Student: The target is a type II toxin-antitoxin system RelE/ParE family toxin from Rhodospirillales.

Target sequence: MLYYLVVYFFWRNKPGKSFVRVFTNKPFDRWAKKTTITDNQLVNAAVEVVRGEWDADLGGALYKKRIAETGKGKSGSYRTLIAMKVNGTVFFLHGFKKNDKGNITGKEKAELKKLAKVYVRLTDVQLNIAKIGKALREIKNG

Starting minibinder: MTDEEKIERLKELIEKYSSKFIESVEDYGVIFEYDSKNSDDEDDKIDLLKNFIIRVILSFPVDLAELIIEFESEQ

Backbone model:
């Protein structure tokens, strides 16, 4: 008994490289379907955000991150709004193209911060349930 | 632990996990309202509601199992 508890505790606390889990919600996927954004670009952006390489910290675990439009470079980019848990789980919640919208409104920002607080509180069990119902889509990155 | 002490502990755990479940339902509601507001398709809104109900229903037996495990670990 004690041996198995020690092995279980060691497994839960084992140091190692960050494992990034990347999710999208349905509104993001609907928007992204109209773009050139690939899942590989989303994973790369998520890894950068986990490393602290966001374009803006909006508070409340909400971040802004640019994703380049294919063939355009950074100035012709999509803007994405991302929630990030302390453990490196990343959620893409909202996106827009700079030329279609100057910036999100204060109301939209407040809504997204409220949403981000909810997502960062979700446990792994609750995330797996959200995948079953297809409320979230997990992007495989390995 | 006496039978009386076990009953009191179970009451405490029931309150704890009921509050946790209610908070989860409220959180799922925030997600559902946001996703529904940002949907243009009535069929998608129906699917979002179904997904919300599924999340609520599946969360209850998980919370109940966690309650039982916590109580048993203290015996």
């Amino acid at each position: 008994m004690l041996y198995y508890l020690v092995v279980y505790f060691f497994w839960r606390n084992k140091p190692g490289k960050s494992f990034v889990r990347v999710f999208t919600n349905k509104p993001f996927d609907r928007w992204a379907k109209k773009t050139t954004i690939t899942d590989n670009q989303l994973v790369n952006a998520a890894v950068e955000v986990v490393r602290g390489e966001w374009d803006a910290d909006l508070g409340g675990a909400l971040y802004k991150k640019r994703i380049a439009e294919t063939g355009k470079g950074k100035s012709g980019s999509y803007r994405t709004l991302i929630a990030m848990k302390v453990n490196g789980t990343v959620f893409f919640l909202h996106g827009f193209k700079k030329n279609d919208k100057g910036n999100i409104t204060g109301k939209e920002k407040a809504e997204l911060k409220k949403l981000a607080k909810v997502y960062v509180r979700l446990t792994d069990v609750q995330l797996n349930i959200a995948k079953i119902g297809k409320a979230l889509r997990e992007i495989k990155n390995g | 632990m006496t039978d009386e002490e076990k009953i009191e502990r179970l009451k405490e755990l029931i309150e704890k996990y009921s509050s946790k479940f209610i908070e989860s339902v409220e959180d799922y509601g925030v997600i559902f309202e946001y996703d529904s507001k940002n949907s243009d398709d009535e069929d998608d809104k129906i699917d979002l509601l179904k997904n919300f109900i599924i999340r609520v229903i599946l969360s209850f037996p998980v919370d109940l199992a966690e309650l039982i495990i916590e109580f048993e670990s203290e015996q």

Tutor: All structures and outcomes here are computed, and none has been measured experimentally.

Student: Would Asp27 to Leu, in the binder's first helix, be a step backward?

Tutor: Yes, predicted binding worsens sharply. Asp27 touches target Val118 and forms a salt bridge with target Arg121. Leucine cannot pair with that charge, which may matter here, but the mutant has no reliable pose to inspect. The starting design remains our template.

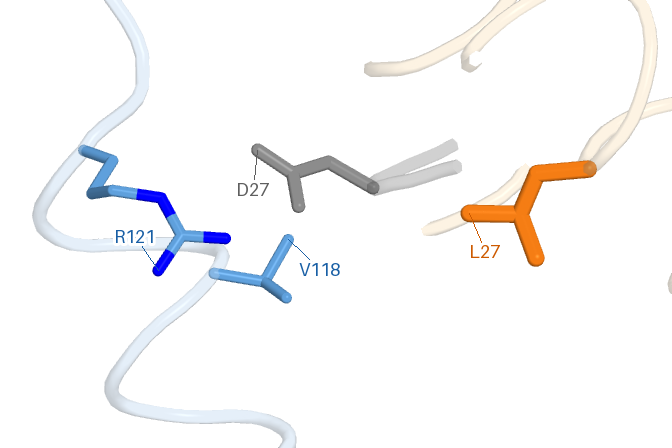
Asp27 to Leu, overlaid on the earlier pose near Val118 and Arg121, with the old side chain gray, the new orange and target residues blue. Here and below, any dashes link polar atoms that lie close in one sampled model; the text follows the consensus of the predictions, so the two can differ.

Student: Does the mutant with Val30 to Tyr and Ser59 to Phe, one in each helix, bind less well than the template?

Tutor: Yes, it is predicted to bind less well. Val30 rests against target Lys114 and Val118, while Ser59 grazes target Ile129. Either aromatic ring might crowd the interface, though the mutant's placement is uncertain.

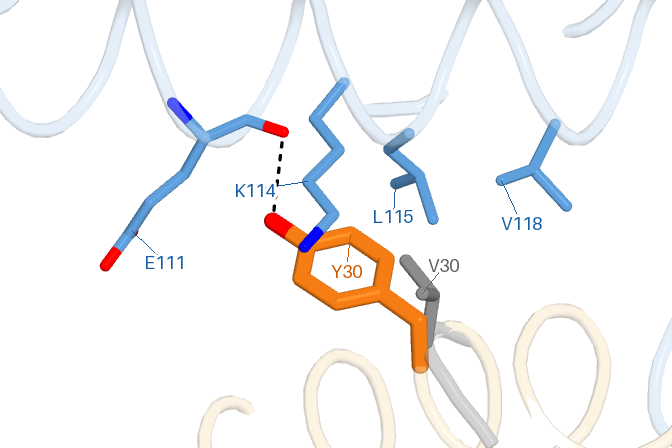
Val30 to Tyr near target Glu111, Lys114, Leu115 and Val118.

Student: Should I expect Asn51 to His with Ser59 to Arg, both in the second helix, to boost binding?

Tutor: No, expect a decline. Histidine keeps asparagine's hydrogen bond to the target's Gly133 backbone. Arg59 reaches target Gln126, while binder Tyr28 loses its hydrogen bond there, so the arginine may disturb that spot.

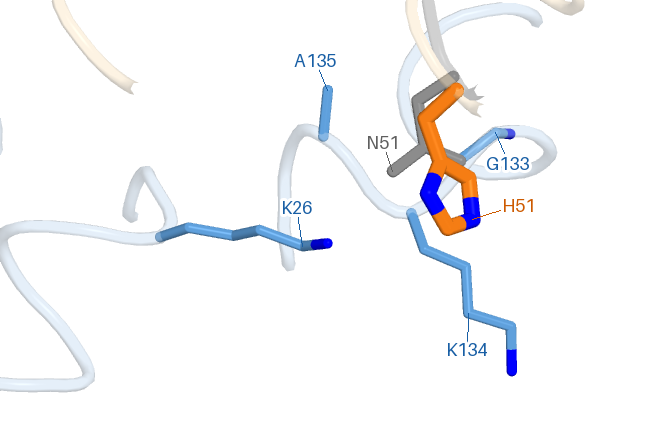
Asn51 to His near target Lys26, Gly133, Lys134 and Ala135.

Student: Would Leu48 to Pro with Arg55 to Gly, in that same helix, be a step backward?

Tutor: Yes, modelled binding worsens, and no dependable pose emerges. Leu48 only brushes target Lys26, but Arg55 lies against target Ile129 and Ala130. Glycine removes that side chain, and both replacements tend to destabilize helices.

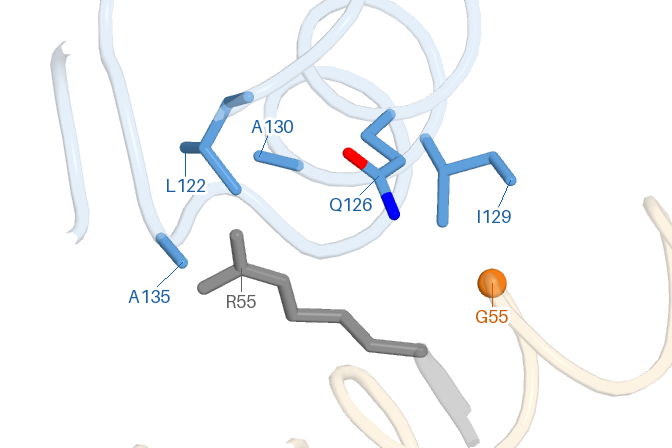
Arg55 to Gly, overlaid on the earlier pose near target Ile129 and Ala130.

Student: Does pairing Asp27 to Leu with Tyr34 to Lys, also in the first helix, weaken binding?

Tutor: Yes, severely, by prediction, leaving no trustworthy pose. Tyr34 covers target Pro27, Leu112 and Leu115, a greasy patch that probably suits lysine poorly. But Leu27 alone already does comparable damage, so lysine's share is unclear.

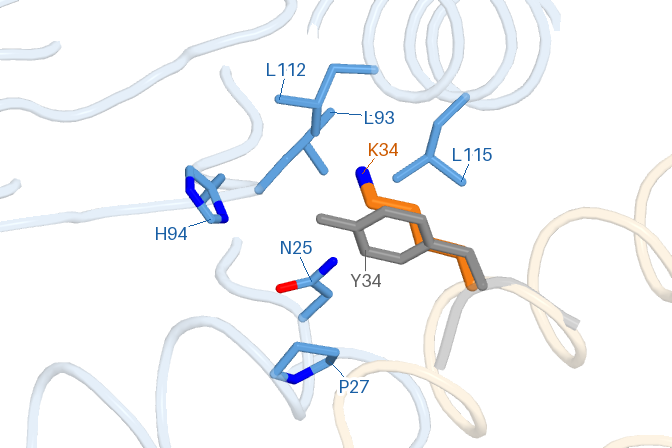
Tyr34 to Lys, overlaid on the earlier pose near target Pro27, Leu112 and Leu115.

Student: Should I expect a boost from Tyr28 to Phe in the first helix, with Ser39 to Ala in the loop?

Tutor: Yes, a boost is likely, and this becomes the template. Binder residues 24 and 28 lose their hydrogen bonds to target Gln126, but Phe28 nestles against Gln126, Ile129 and Ala130. Ala39, like serine, hardly reaches target Arg30. Better nonpolar packing is a plausible cause, though neither substitution is isolated.

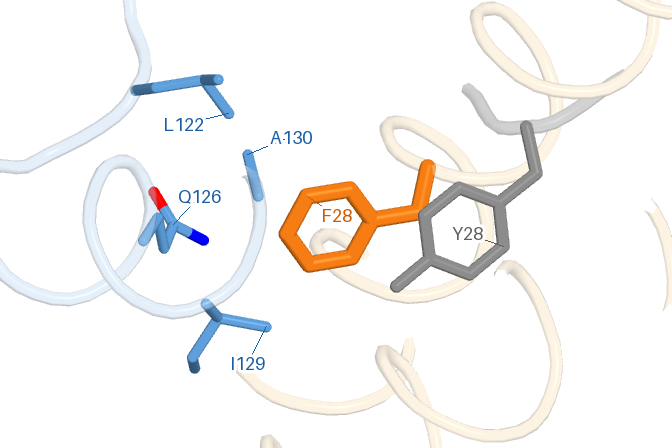
Tyr28 to Phe near target Leu122, Gln126, Ile129 and Ala130.

Student: Would Tyr34 to Ile with Asn51 to Glu be a step backward?

Tutor: Yes, computed binding worsens. Ile34 keeps target Leu115 and picks up Lys114, but loses Pro27 and Leu112. Binder Asn38 also leaves Pro27. Glu51 retains asparagine's contacts with target Gly133 and Lys134, so I suspect the missing ring.

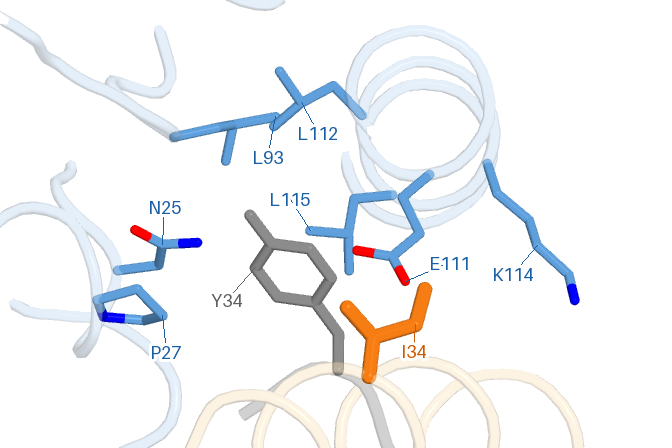
Tyr34 to Ile near target Pro27, Leu112, Lys114 and Leu115.

Student: Does Glu66 to Phe, late in the second helix, bind less well than the template?

Tutor: No, it is predicted to bind better, and we keep it. Glutamate has no lasting contact, whereas phenylalanine meets target Val6 and Val125. Binder Leu64 and Ile69 also engage target Leu2 and Tyr3, and Ser24 regains its hydrogen bond. The ring seems to extend the interface over hydrophobic surface.

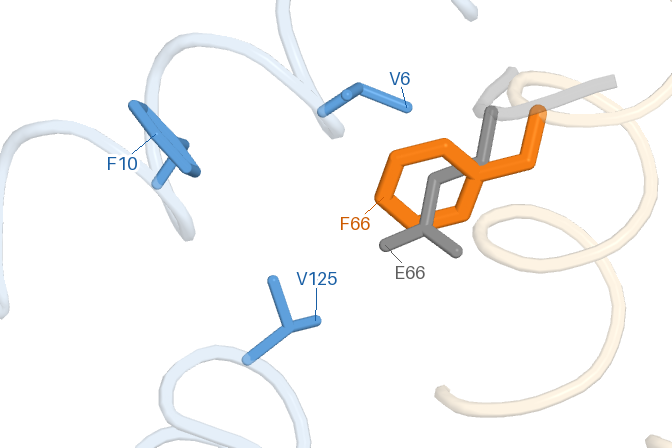
Glu66 to Phe near target Val6, Phe10 and Val125.

Student: Should I expect Glu33 to Lys with Pro61 to Ile, one per helix, to boost binding?

Tutor: No, expect no real change, so the template stays. Neither residue at 33 engages the target steadily, and isoleucine touches target Leu5 as proline does. Small gains and losses elsewhere may cancel.

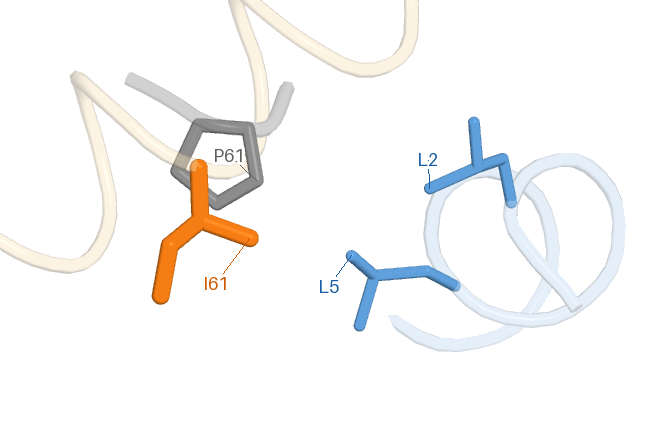
Pro61 to Ile near target Leu2 and Leu5.

Student: Would Ile31 to Met in the first helix, with Leu64 to Ala in the second, be a step backward?

Tutor: Yes, predicted binding worsens. Methionine keeps isoleucine's contacts with target Val118 and Tyr119, but the short alanine scarcely reaches target Leu2. Binder Phe28 and Val62 also shed contacts, suggesting looser packing.

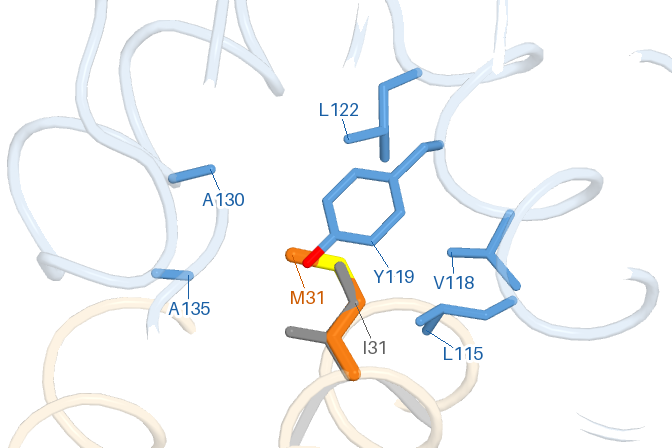
Ile31 to Met near target Leu115, Val118, Tyr119 and Leu122.

Student: Does the mutant combining Asp27 to Leu and Arg55 to Met bind less well?

Tutor: No, it binds better in the prediction and becomes the template. Leu27 lies against target Val118, Arg121 and Leu122, while binder Glu23 takes over the salt bridge to Arg121. Met55 gives up arginine's hydrogen bond to the target's Gly133 backbone but covers Ile129, Ala130, Gly133 and Ala135. Leu27's earlier setbacks suggest that it needs support, perhaps from Met55 or the intervening substitutions.

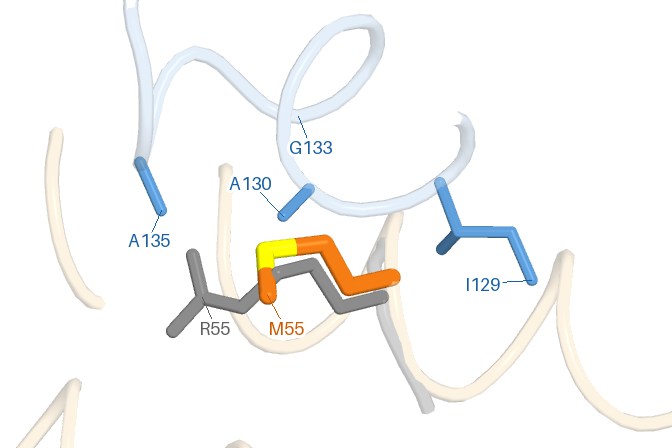
Arg55 to Met near target Ile129, Ala130, Gly133 and Ala135.

Student: Should I expect a boost from Tyr34 to Pro with Asn38 to Asp, at the first helix's end?

Tutor: No, expect a steep decline, with no credible pose. Both original residues touch target Pro27, and Asn38 makes a backbone hydrogen bond with target Arg30. Proline removes the broad ring and probably distorts the helix.

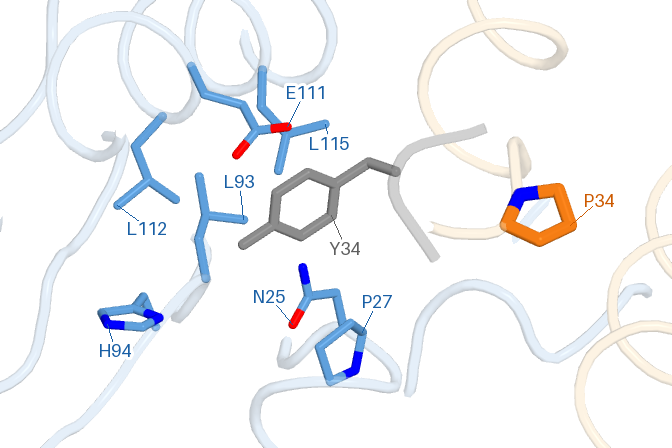
Tyr34 to Pro, overlaid on the earlier pose near target Pro27, Glu111, Leu112 and Leu115.

Student: Would Val30 to Ser be a step backward?

Tutor: No, the prediction is more like standing still, and we keep valine. Serine still touches target Val118, so a small side chain appears sufficient.

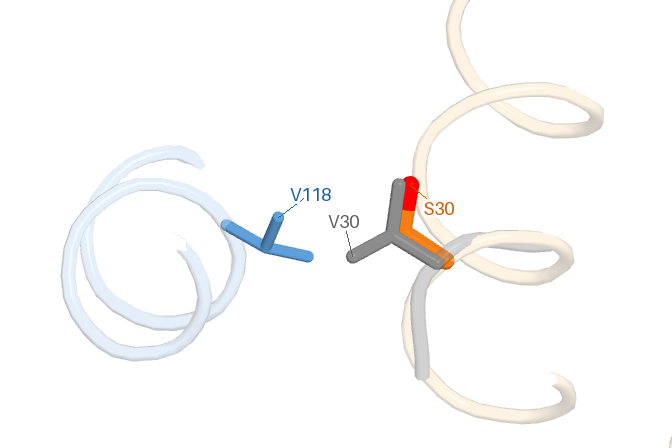
Val30 to Ser near target Val118, with the old binder overlaid on the new pose.

Student: Does Asn38 to His, with Asp40 to Asn in the loop, weaken binding?

Tutor: No, it is expected to bind about as well, and the template stands. Histidine preserves the contacts with target Pro27 and Arg30. Neutral Asn40 loses the salt bridge to Arg30, which therefore seems dispensable here.

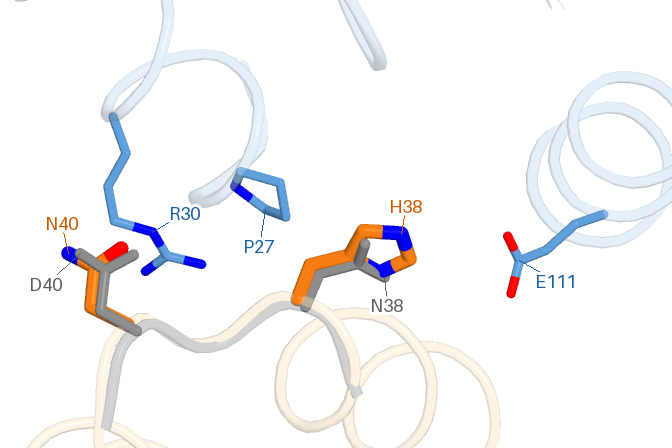
Asn38 to His and Asp40 to Asn near target Pro27 and Arg30, with the old binder overlaid on the new pose.

Student: Should I expect Leu27 to Lys with Lys37 to Arg, both in the first helix, to boost binding?

Tutor: No, expect a decline. Arg37 preserves the salt bridge to target Glu111. Lys27 adds hydrogen bonds to target Gln126 and the Arg121 backbone, but binder Glu23 loses its bridge to Arg121, and Phe28 leaves target Leu122. A positive charge beside Arg121 may be unwelcome.

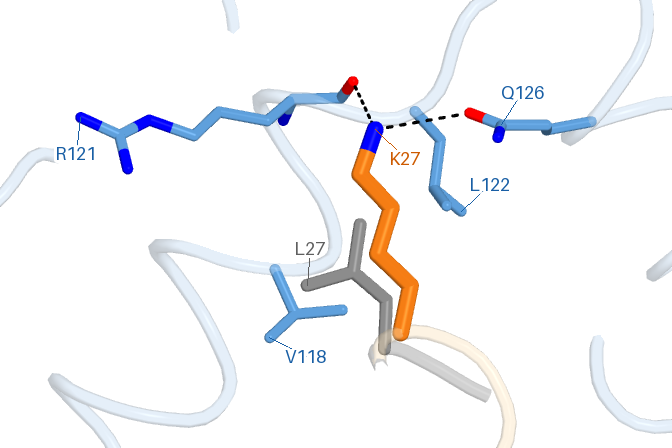
Leu27 to Lys near target Val118, Arg121, Leu122 and Gln126, with the old binder overlaid on the new pose.

Student: Would Val30 to Ala with Pro61 to Ile be a step backward?

Tutor: No, a predicted step forward, giving a new template. Alanine keeps the contact with target Val118, Ile61 skims target Leu5, which proline no longer holds, and binder Leu58 gains target Ile129. These modest changes explain little. Both replacements suit helices better, although Ile61 brought no gain alongside Lys33.

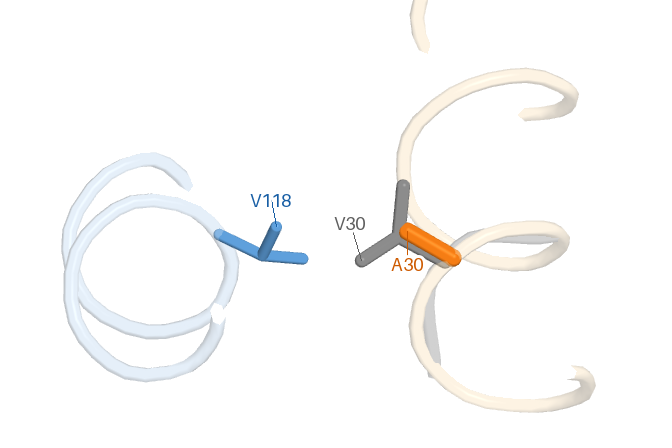
Val30 to Ala near target Val118, with the old binder overlaid on the new pose.

Student: Does Met55 to Ile bind less well than the template?

Tutor: No, about as well by prediction, so methionine stays. Isoleucine loses target Ala130 and Ala135 but keeps Ile129 and Gly133, which may be enough.

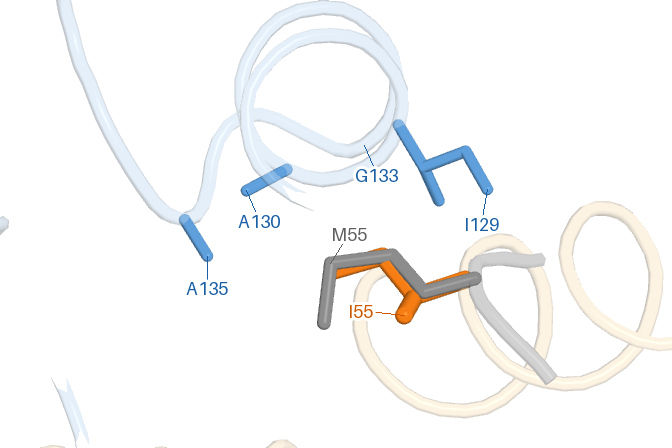
Met55 to Ile near target Ile129, Ala130, Gly133 and Ala135.

Student: Should I expect a boost from Glu23 to Arg in the first helix, with Leu48 to Pro?

Tutor: No, expect a decline. The charge reversal removes the salt bridge to target Arg121. Proline loses leucine's contact with target Lys26 and may bend the helix, as binder Met55 also leaves target Gly133. Either substitution could be responsible.

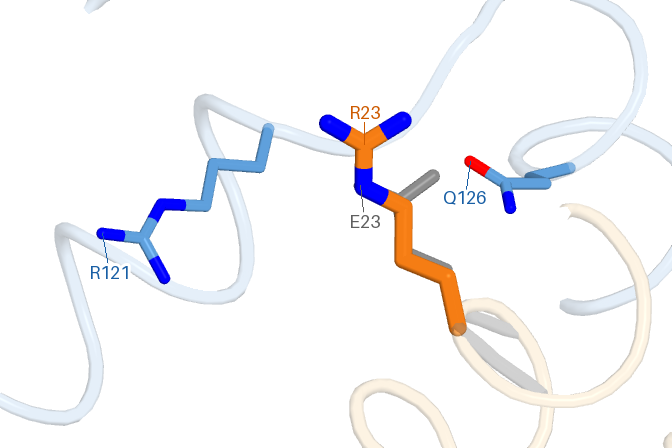
Glu23 to Arg near target Arg121 and Gln126.

Student: Which design is best overall?

Tutor: The last template, carrying Leu27, Phe28, Ala30, Ala39, Met55, Ile61 and Phe66. It has a confidently modelled interface and is predicted to bind far better than the start.

Final sequence: MTDEEKIERLKELIEKYSSKFIESVELFGAIFEYDSKNADDEDDKIDLLKNFIIMVILSFIVDLAFLIIEFESEQ

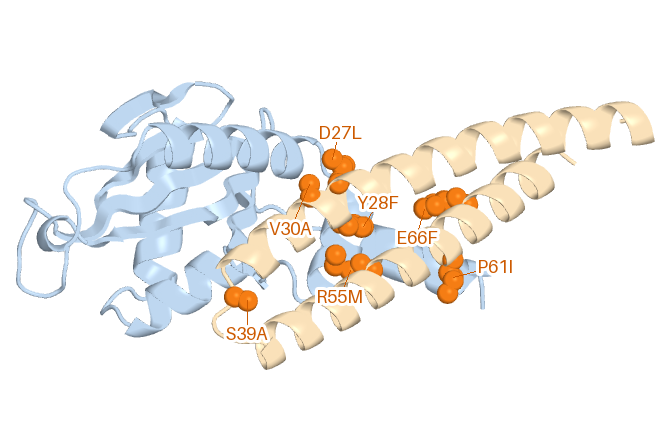
The final complex, with the target pale blue, the binder pale orange and side chains that differ from the start as orange spheres.

Student: What does this target want from a binder?

Tutor: The predictions favor broad hydrophobic packing from both helices. On the first, that means Phe28 against target Leu122 and Ile129, Ile31 against Val118 and Tyr119, and Tyr34 against Pro27 and Leu115, with a small residue at 30. Leu27 suits the later design, where Glu23 pairs with target Arg121.

On the second, they favor methionine or isoleucine at 55 over target Ile129 and Gly133, and phenylalanine at 66 against Val6 and Val125.

Though the evidence comes from paired substitutions, they argue against replacing Tyr34, bulk at 30 or 59, shrinking Leu64, positive charges at 23 or 27, and new prolines or glycines within the helices.